# A nanobody against an archaeal gelsolin-like protein

A methionine on a short helix, flanked by loops of acidic and aromatic residues, marks this site on a gelsolin-like domain-containing protein from a Candidatus Lokiarchaeota archaeon.

Target: MSMLEKQFLLFKIEEENEDFVEIEVEDGPIHMLLDKFFIFIIVDPEEKKIWIWHGENASIRKKFIAAQKAPEIRDNYGVDFKITAIDEGSEPSEFKKLVGL

Starting nanobody (VHH): QVQLVESGGGVVQPGRSLRLSCAASGFTLSSYNMGWYRQAPGKQRELVASISSVFDTTYYADSVKGRFTISRDNSKNTMYLQMNSLKPEDTAVYYCAKGILGRSSGIEHVWGQGTQVTVSS

Backbone model:
Amino acid sequence: MSMLEKQFLLFKIEEENEDFVEIEVEDGPIHMLLDKFFIFIIVDPEEKKIWIWHGENASIRKKFIAAQKAPEIRDNYGVDFKITAIDEGSEPSEFKKLVGL
Amino acid sequence: QVQLVESGGGVVQPGRSLRLSCAASGFTLSSYNMGWYRQAPGKQRELVASISSVFDTTYYADSVKGRFTISRDNSKNTMYLQMNSLKPEDTAVYYCAKGILGRSSGIEHVWGQGTQVTVSS
């Protein structure tokens, strides 16, 4: 795969090590990787946005980890990035377009 | 214990149809993203079709779009792949999978043992 600009970065929150792992999207749209038991962080560098998507069945502990880790991810991009948390089932249109809905 | 068992493979002539089944046990199939992968000899395993449990959407690889249909029957905890207009290039071992993953270290799939589909005259 080309290292041509990843337009979006996808991270999955890992409860066991209280951290995140980057997911490389190979086939299909991003939304096919979103899982109701997990929390995902999607970085959109073009729009300067970081989305925290909460799966419906994600634990409170995962939500806590995501809230702590999203600013760390933002620091790699710039303070002008806006972090927005959203819940499964309440996704705004901008997010839906981003993940291929 | 989580298990996936594929069935329905066989040898068929080009243009014919097959229906693959994936019986799941140890988990509720409708709660997870599920997919069908295939691996032809000498090639890497590839995603053929998937169904999102979160958004109720389906995805198909371009090579099968319009010919294959993924579905599930939650009462039987079973996923299906209807394969119409089969071509020789569809020859492969077909696997069902729990979870649809991008590449990353530490991410685990659960796979079945596979069912052979051979399309030849």
């Amino acid at each position: 795969m080309s290292m041509l600009e990843k337009q979006f970065l996808l991270f999955k929150i890992e409860e066991e090590n209280e951290d995140f792992v980057e997911i490389e999207v190979e086939d299909g749209p991003i939304h096919m990787l979103l899982d109701k038991f997990f929390i995902f962080i999607i970085v959109d560098p073009e729009e300067k946005k970081i989305w925290i998507w909460h799966g419906e069945n994600a634990s409170i502990r995962k939500k806590f980890i995501a809230a702590q880790k999203a600013p760390e991810i933002r620091d790699n991009y710039g303070v002008d990035f806006k972090i927005t948390a959203i819940d499964e089932g309440s996704e705004p249109s901008e997010f839906k377009k981003l993940v291929g809905l | 214990q989580v298990q996936l068992v594929e069935s329905g493979g066989g040898v068929v002539q080009p243009g014919r149809s097959l229906r693959l089944s994936c019986a799941a046990s140890g988990f509720t199939l409708s709660s997870y993203n599920m997919g069908w992968y295939r691996q032809a000899p000498g090639k890497q395993r590839e995603l053929v079709a998937s169904i999102s449990s979160v958004f109720d959407t389906t995805y198909y690889a371009d090579s099968v779009k319009g010919r294959f249909t993924i579905s599930r029957d939650n009462s039987k905890n079973t996923m299906y792949l209807q394969m119409n207009s089969l071509k020789p290039e569809d020859t492969a071992v077909y696997y069902c999978a729990k979870g649809i993953l991008g590449r990353s270290s530490g991410i685990e799939h659960v796979w079945g043992q596979g069912t052979q589909v051979t399309v030849s005259s």

Numbering is sequential along each chain, not by an antibody scheme. All structures and binding changes here are computed rather than measured.

## Step 1

Q: Are Thr57Leu and Gly102Val likely to make the starting binder stickier?

A: No, it is predicted to be far less sticky. Thr57 in CDR2 hydrogen-bonds to target His31, which leucine's side chain cannot do, while Gly102 in CDR3 only grazes the target. The variant has no reliable pose, so the start remains the running best.

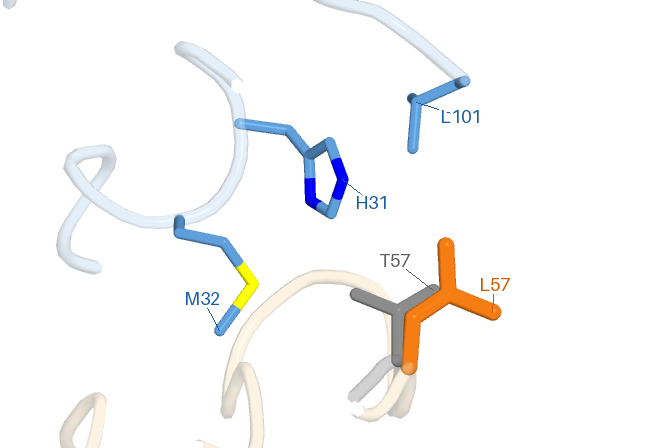
Thr57Leu is shown with the old side chain gray, the new one orange, and target His31, Met32 and Leu101 blue. In every panel, a dashed line is a polar contact in that particular model; the text counts only contacts that most of the models share.

## Step 2

Q: How do Tyr32Thr, Ser50Arg, Phe55Gln and Ile100Val alter recognition?

A: Predicted recognition worsens sharply. Binder Tyr32 rests on target Phe37, and binder Phe55 on target His31, Leu34 and Leu101. Losing both rings may strip away hydrophobic packing, but the new pose is uncertain and no substitution is isolated.

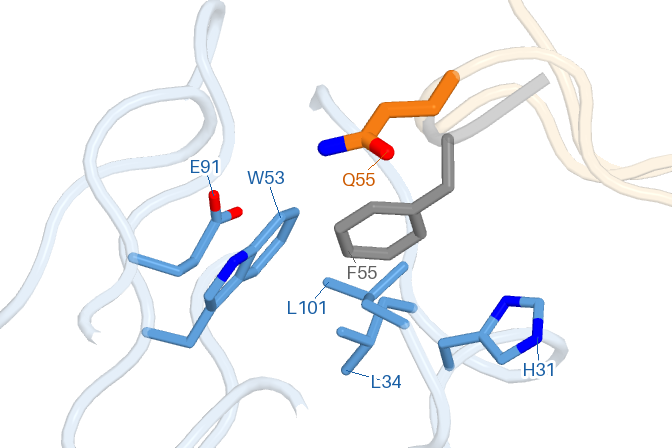
Phe55Gln is shown with target His31, Leu34 and Leu101.

## Step 3

Q: Does Asn33Ser strengthen, weaken or preserve binding?

A: It greatly weakens predicted binding. Asn33 in CDR1 hydrogen-bonds to the backbone of target Met32 and Leu34. Serine is probably too short to replace that amide, though the variant cannot be placed reliably.

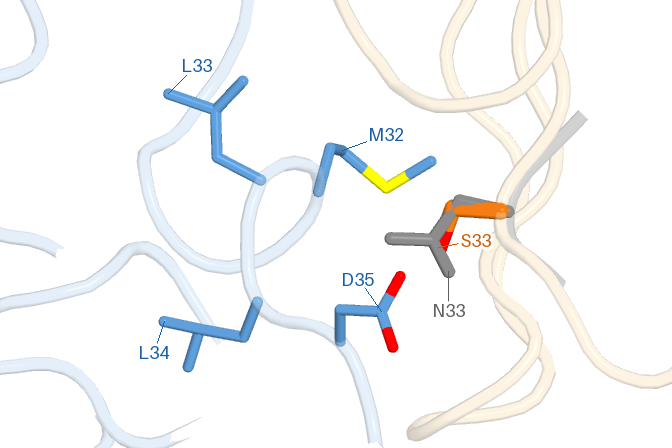
Asn33Ser is shown with target Met32 through Asp35.

## Step 4

Q: Does the variant with Ser50Gln and Phe55Ala outperform the running best?

A: No, it is predicted to fall far short, with no dependable pose. In CDR2, Ser50 only brushes target Met32, whereas Phe55 lies against target histidine and leucines. Alanine may leave a gap, or glutamine may crowd the methionine.

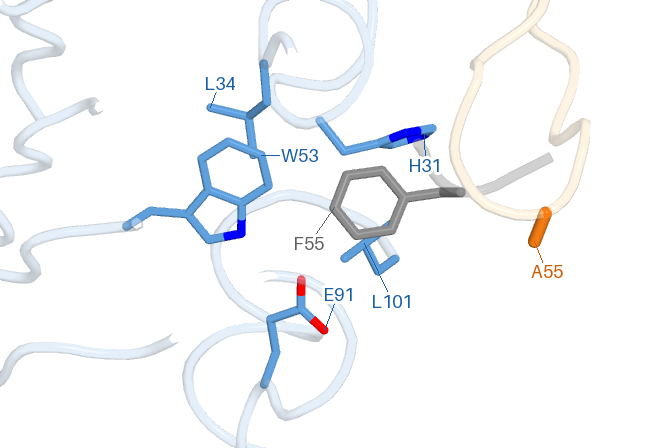
Phe55Ala is shown with target His31, Leu34 and Leu101.

## Step 5

Q: Are Phe55Leu and Gly102Tyr likely to make the binder stickier?

A: No, it is expected to be much less sticky, and its placement is uncertain. Leucine keeps binder position 55 hydrophobic but lacks the flat ring. Tyrosine adds bulk where glycine skims target Ile23, Glu24 and Leu33. Either could spoil the fit.

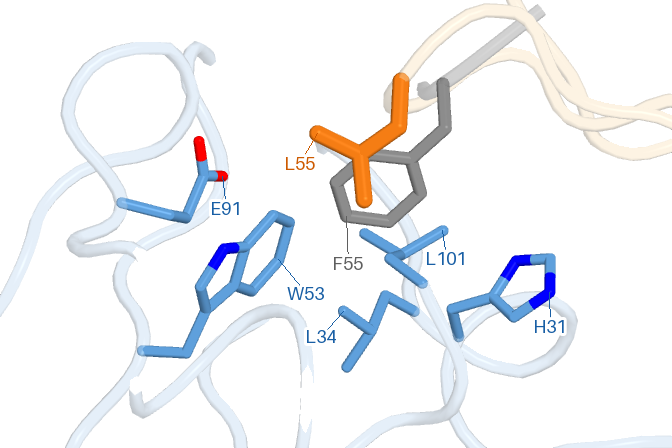
Phe55Leu is shown with target His31, Leu34 and Leu101.

## Step 6

Q: How do Tyr59Asn, Ile100Trp, Arg103Gly and Ser104Thr affect recognition?

A: Modelled recognition becomes far worse. Glycine removes binder Arg103's salt bridge to target Glu26, asparagine replaces a ring lying on target Gly28, Pro29 and Met32, and tryptophan adds bulk beside the target helix. Without a trustworthy pose, the cause stays open.

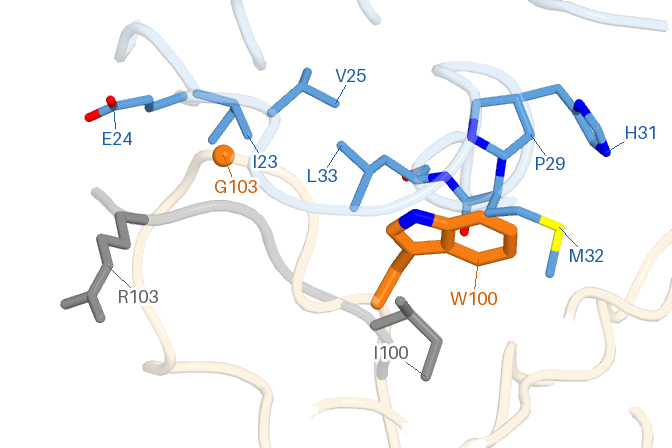
Ile100Trp and Arg103Gly are laid onto the earlier design's pose, with target Ile23, Glu24, Met32 and Leu33.

## Step 7

Q: Do Ser31Asp, Ser104Asn, Ser105Leu and Ile107Lys strengthen, weaken or preserve binding?

A: They strengthen it, by this prediction, and all enter the running best. In CDR3, Leu105 packs against target Lys12 and Ile23, where serine only grazed target Val21. Binder position 104 shifts its hydrogen bond from the backbone of target Glu22 to that of Glu24.

Binder Asp31 still touches target Phe37, while binder Lys107 gives up isoleucine's contact with target Ile23. The loop may fit the target strand better, but no single substitution can take the credit.

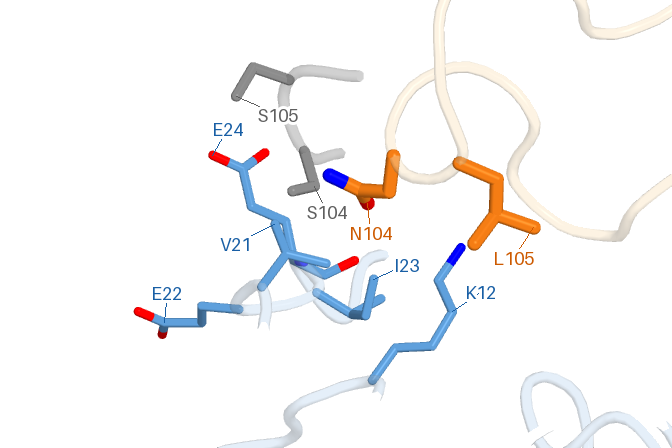
Ser104Asn and Ser105Leu are shown with target Lys12 and Val21 through Glu24.

## Step 8

Q: Does the variant with Asp31Ser and Asn104Val outperform the running best?

A: No, it is predicted to underperform. Binder position 31 meets target Phe37 either way. Valine trades asparagine's hydrogen bond to the target Glu24 backbone for packing against Val21. That lost bond may outweigh binder Ile100's new contacts with target Lys12, Ile23 and Phe40.

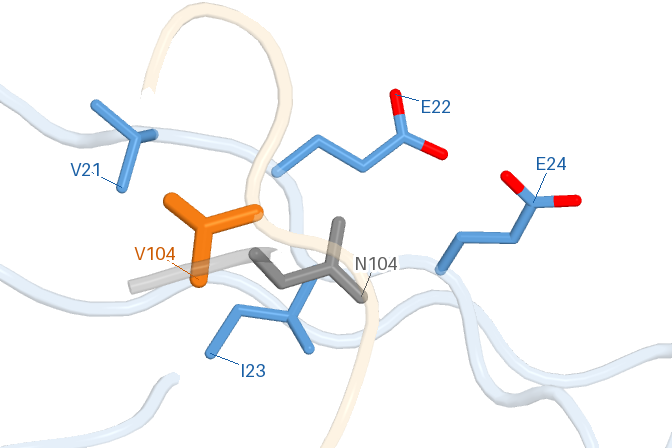
Asn104Val is shown with target Val21 through Glu24.

## Step 9

Q: Is Asn104Phe likely to make the binder stickier?

A: No, it is predicted to be less sticky. Phenylalanine loses the hydrogen bond and packing at target Glu24 and finds no lasting replacement. Together with the valine result, this suggests that the target's backbone here prefers a small polar partner.

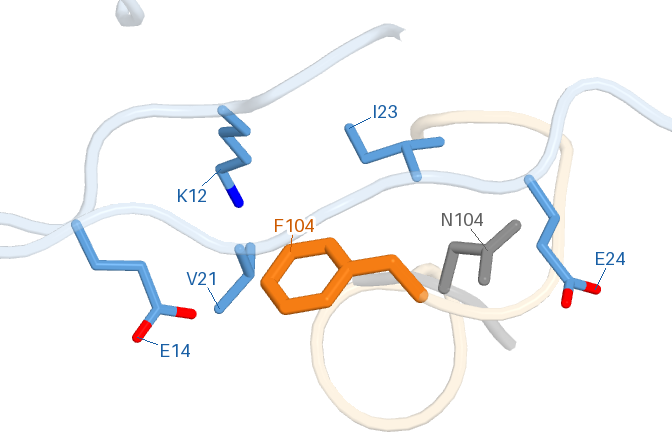
Asn104Phe is shown with target Val21, Ile23 and Glu24.

## Step 10

Q: How does Thr57Tyr alter recognition?

A: Predicted recognition worsens greatly, leaving no convincing pose. Tyrosine has a hydroxyl but carries it much farther out than the threonine that bonds to target His31. As with leucine earlier, a larger side chain may both break that bond and crowd the helix.

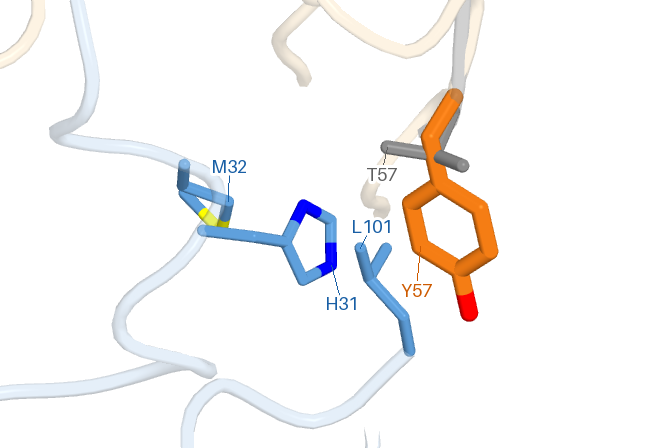
Thr57Tyr is shown with target His31, Met32 and Leu101.

## Step 11

Q: Do Asn33His and Ile100Leu strengthen, weaken or preserve binding?

A: They weaken computed binding severely, and the pose is unresolved. Histidine may not reproduce asparagine's bonds to the backbone of target Met32 and Leu34, consistent with the serine result. Reshaping binder Ile100, which touches target Leu33, could also contribute.

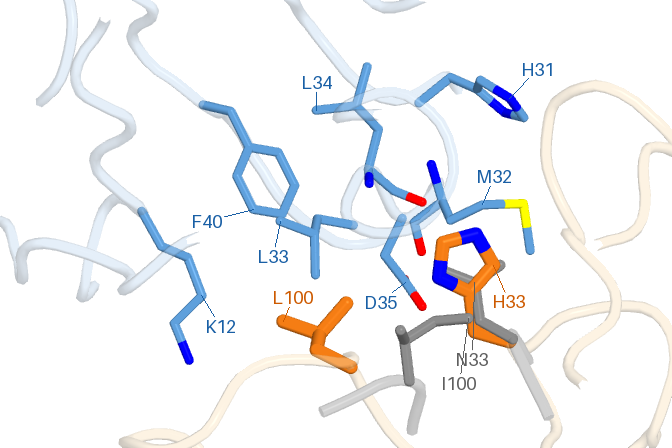
Asn33His and Ile100Leu are shown with target Met32, Leu33 and Leu34.

## Step 12

Q: Does the variant with Val54Ser, Phe55Trp, Thr58Gln and Leu105Ile outperform the running best?

A: No, it is expected to underperform. Binder Trp55 keeps phenylalanine's partners and adds target Trp53. Binder Ser54 hydrogen-bonds to target Glu88 but loses valine's packing against Asp35, Lys36 and Trp53.

Neither Gln58 nor Ile105 in the binder holds a contact, although its Ile100 reaches target Phe40. Lost packing at binder positions 54 and 105 may outweigh the gains.

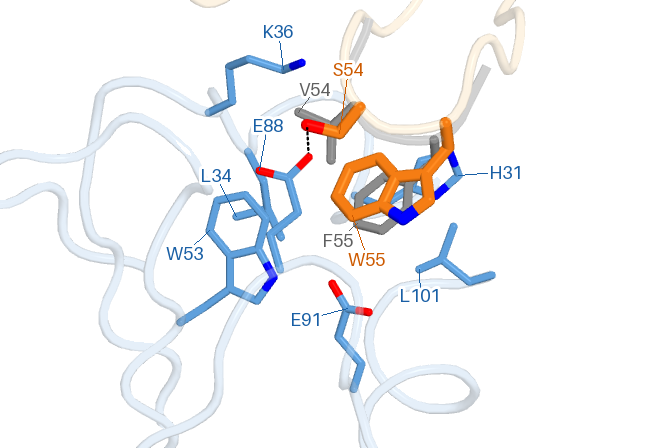
Phe55Trp and Val54Ser are shown with target His31, Leu34, Trp53 and Glu88.

## Step 13

Q: Are Asp31Tyr, Ser52Leu, Phe55Ile and Leu105Trp likely to make the binder stickier?

A: No, it is predicted to be far less sticky. Larger side chains replace those touching target Phe37, Met32, Lys12 and Ile23, while binder position 55 loses its ring. Crowding is plausible, but the complex is too uncertain to confirm it.

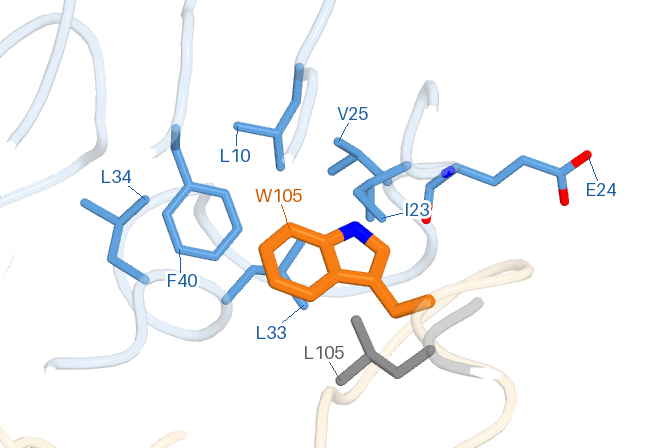
Leu105Trp is laid onto the earlier design's pose, with target Ile23, Leu33 and Phe40.

## Step 14

Q: How does Tyr59Ser alter recognition?

A: Modelled recognition worsens. Tyr59 in CDR2 spans target Asp27, Gly28, Pro29 and Met32, whereas serine reaches only the methionine. Binder Asn104 also loses its hold on target Glu24, suggesting that the ring helps seat the wider interface.

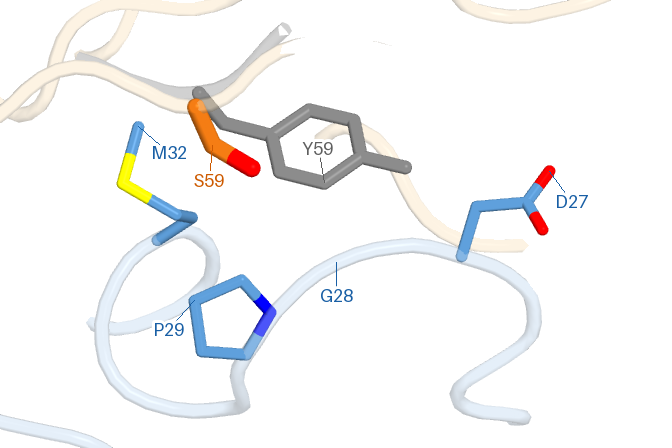
Tyr59Ser is shown with target Asp27, Gly28, Pro29 and Met32.

## Step 15

Q: Does Tyr59Val strengthen, weaken or preserve binding?

A: It weakens predicted binding. Valine retains target Pro29 and Met32 but misses Asp27 and Gly28. Target Glu24 gains a salt bridge with binder Arg103 but again loses binder Asn104. Hydrophobicity alone apparently cannot replace tyrosine's reach.

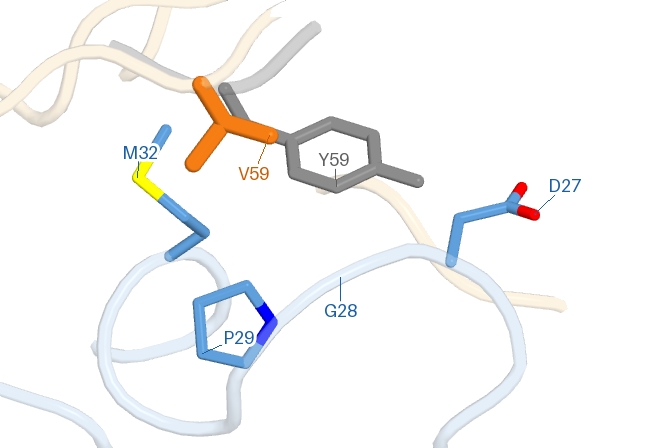
Tyr59Val is shown with target Asp27, Gly28, Pro29 and Met32.

## Step 16

Q: Does the variant with Ser53Gly and Leu105Ala outperform the running best?

A: Yes, it is predicted to bind better, and both substitutions are kept. Binder Ala105 exchanges leucine's packing for a hydrogen bond from its own backbone to target Lys12. Gly53 in CDR2 just brushes target Lys36, where serine had no lasting contact.

Binder Ile100 gains target Lys12, Asp35 and Phe38, while binder Asn104 stops packing against target Glu24. The smaller residues may let the loops settle differently, though their effects cannot be separated.

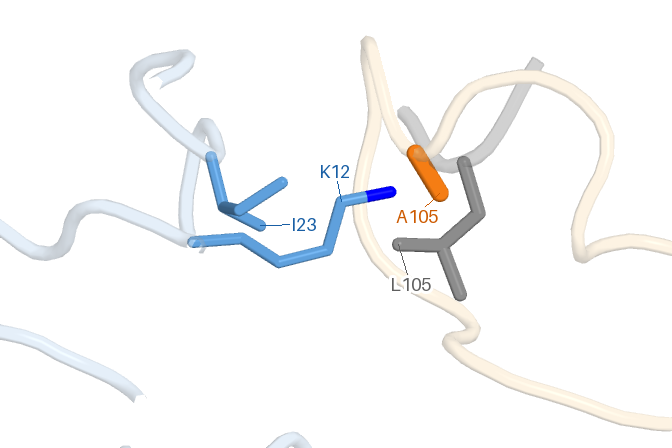
Leu105Ala is shown with target Lys12 and Ile23.

## Step 17

Q: Is Glu108Asp likely to make the binder stickier?

A: Yes, it is predicted to be stickier, and this becomes the running best. Either acid at this CDR3 position forms a salt bridge with target Lys12 and rests against target Phe38. Aspartate also lies near the like-charged target Glu14, so the contacts do not explain the gain.

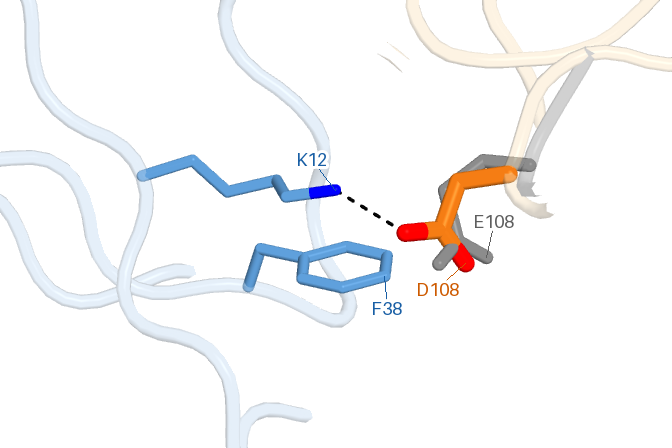
Glu108Asp is shown with target Lys12 and Phe38.

## What this target wants

The best design overall carries Ser31Asp, Ser53Gly, Ser104Asn, Ser105Ala, Ile107Lys and Glu108Asp. It is predicted to bind far better than the start, with a confidently modelled interface.

Final sequence: QVQLVESGGGVVQPGRSLRLSCAASGFTLSDYNMGWYRQAPGKQRELVASISGVFDTTYYADSVKGRFTISRDNSKNTMYLQMNSLKPEDTAVYYCAKGILGRNAGKDHVWGQGTQVTVSS

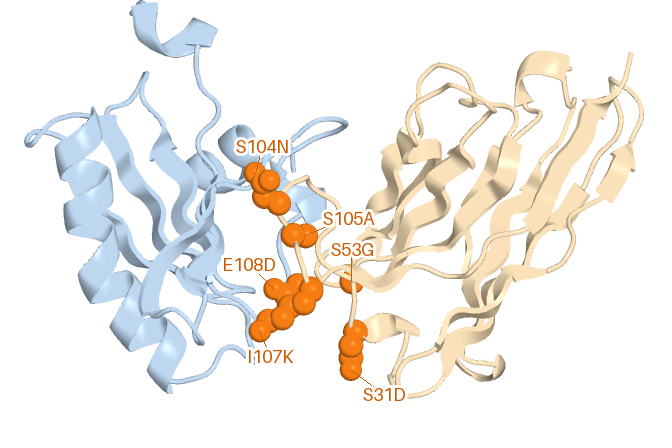
The final complex shows the target in pale blue, the binder in pale orange, and side chains that differ from the start as orange spheres.

Around the target helix, the predictions favor precise polar partners: binder Asn33 for the backbone of target Met32 and Leu34, and binder Thr57 for target His31. They also favor a broad ring at binder position 59. The binder's hydrophobic Val54 and Phe55 appear worth keeping, although neither is changed alone.

In CDR3, the favored design packs Ile100 against target Ile23, Phe38 and Phe40, with polar Asn104 bonding to the target backbone and a small residue at 105. Its salt bridges join binder Arg103 to target Glu24 and Glu26, binder Lys107 to target Glu16, and binder Asp108 to target Lys12. Asp31 in CDR1 adds another to target Lys36.

The predictions argue against resizing binder Asn33, enlarging Thr57, shrinking Tyr59 or making position 104 hydrophobic. Combinations that remove the aromatic ring at binder position 55 or enlarge Gly102 also fare badly.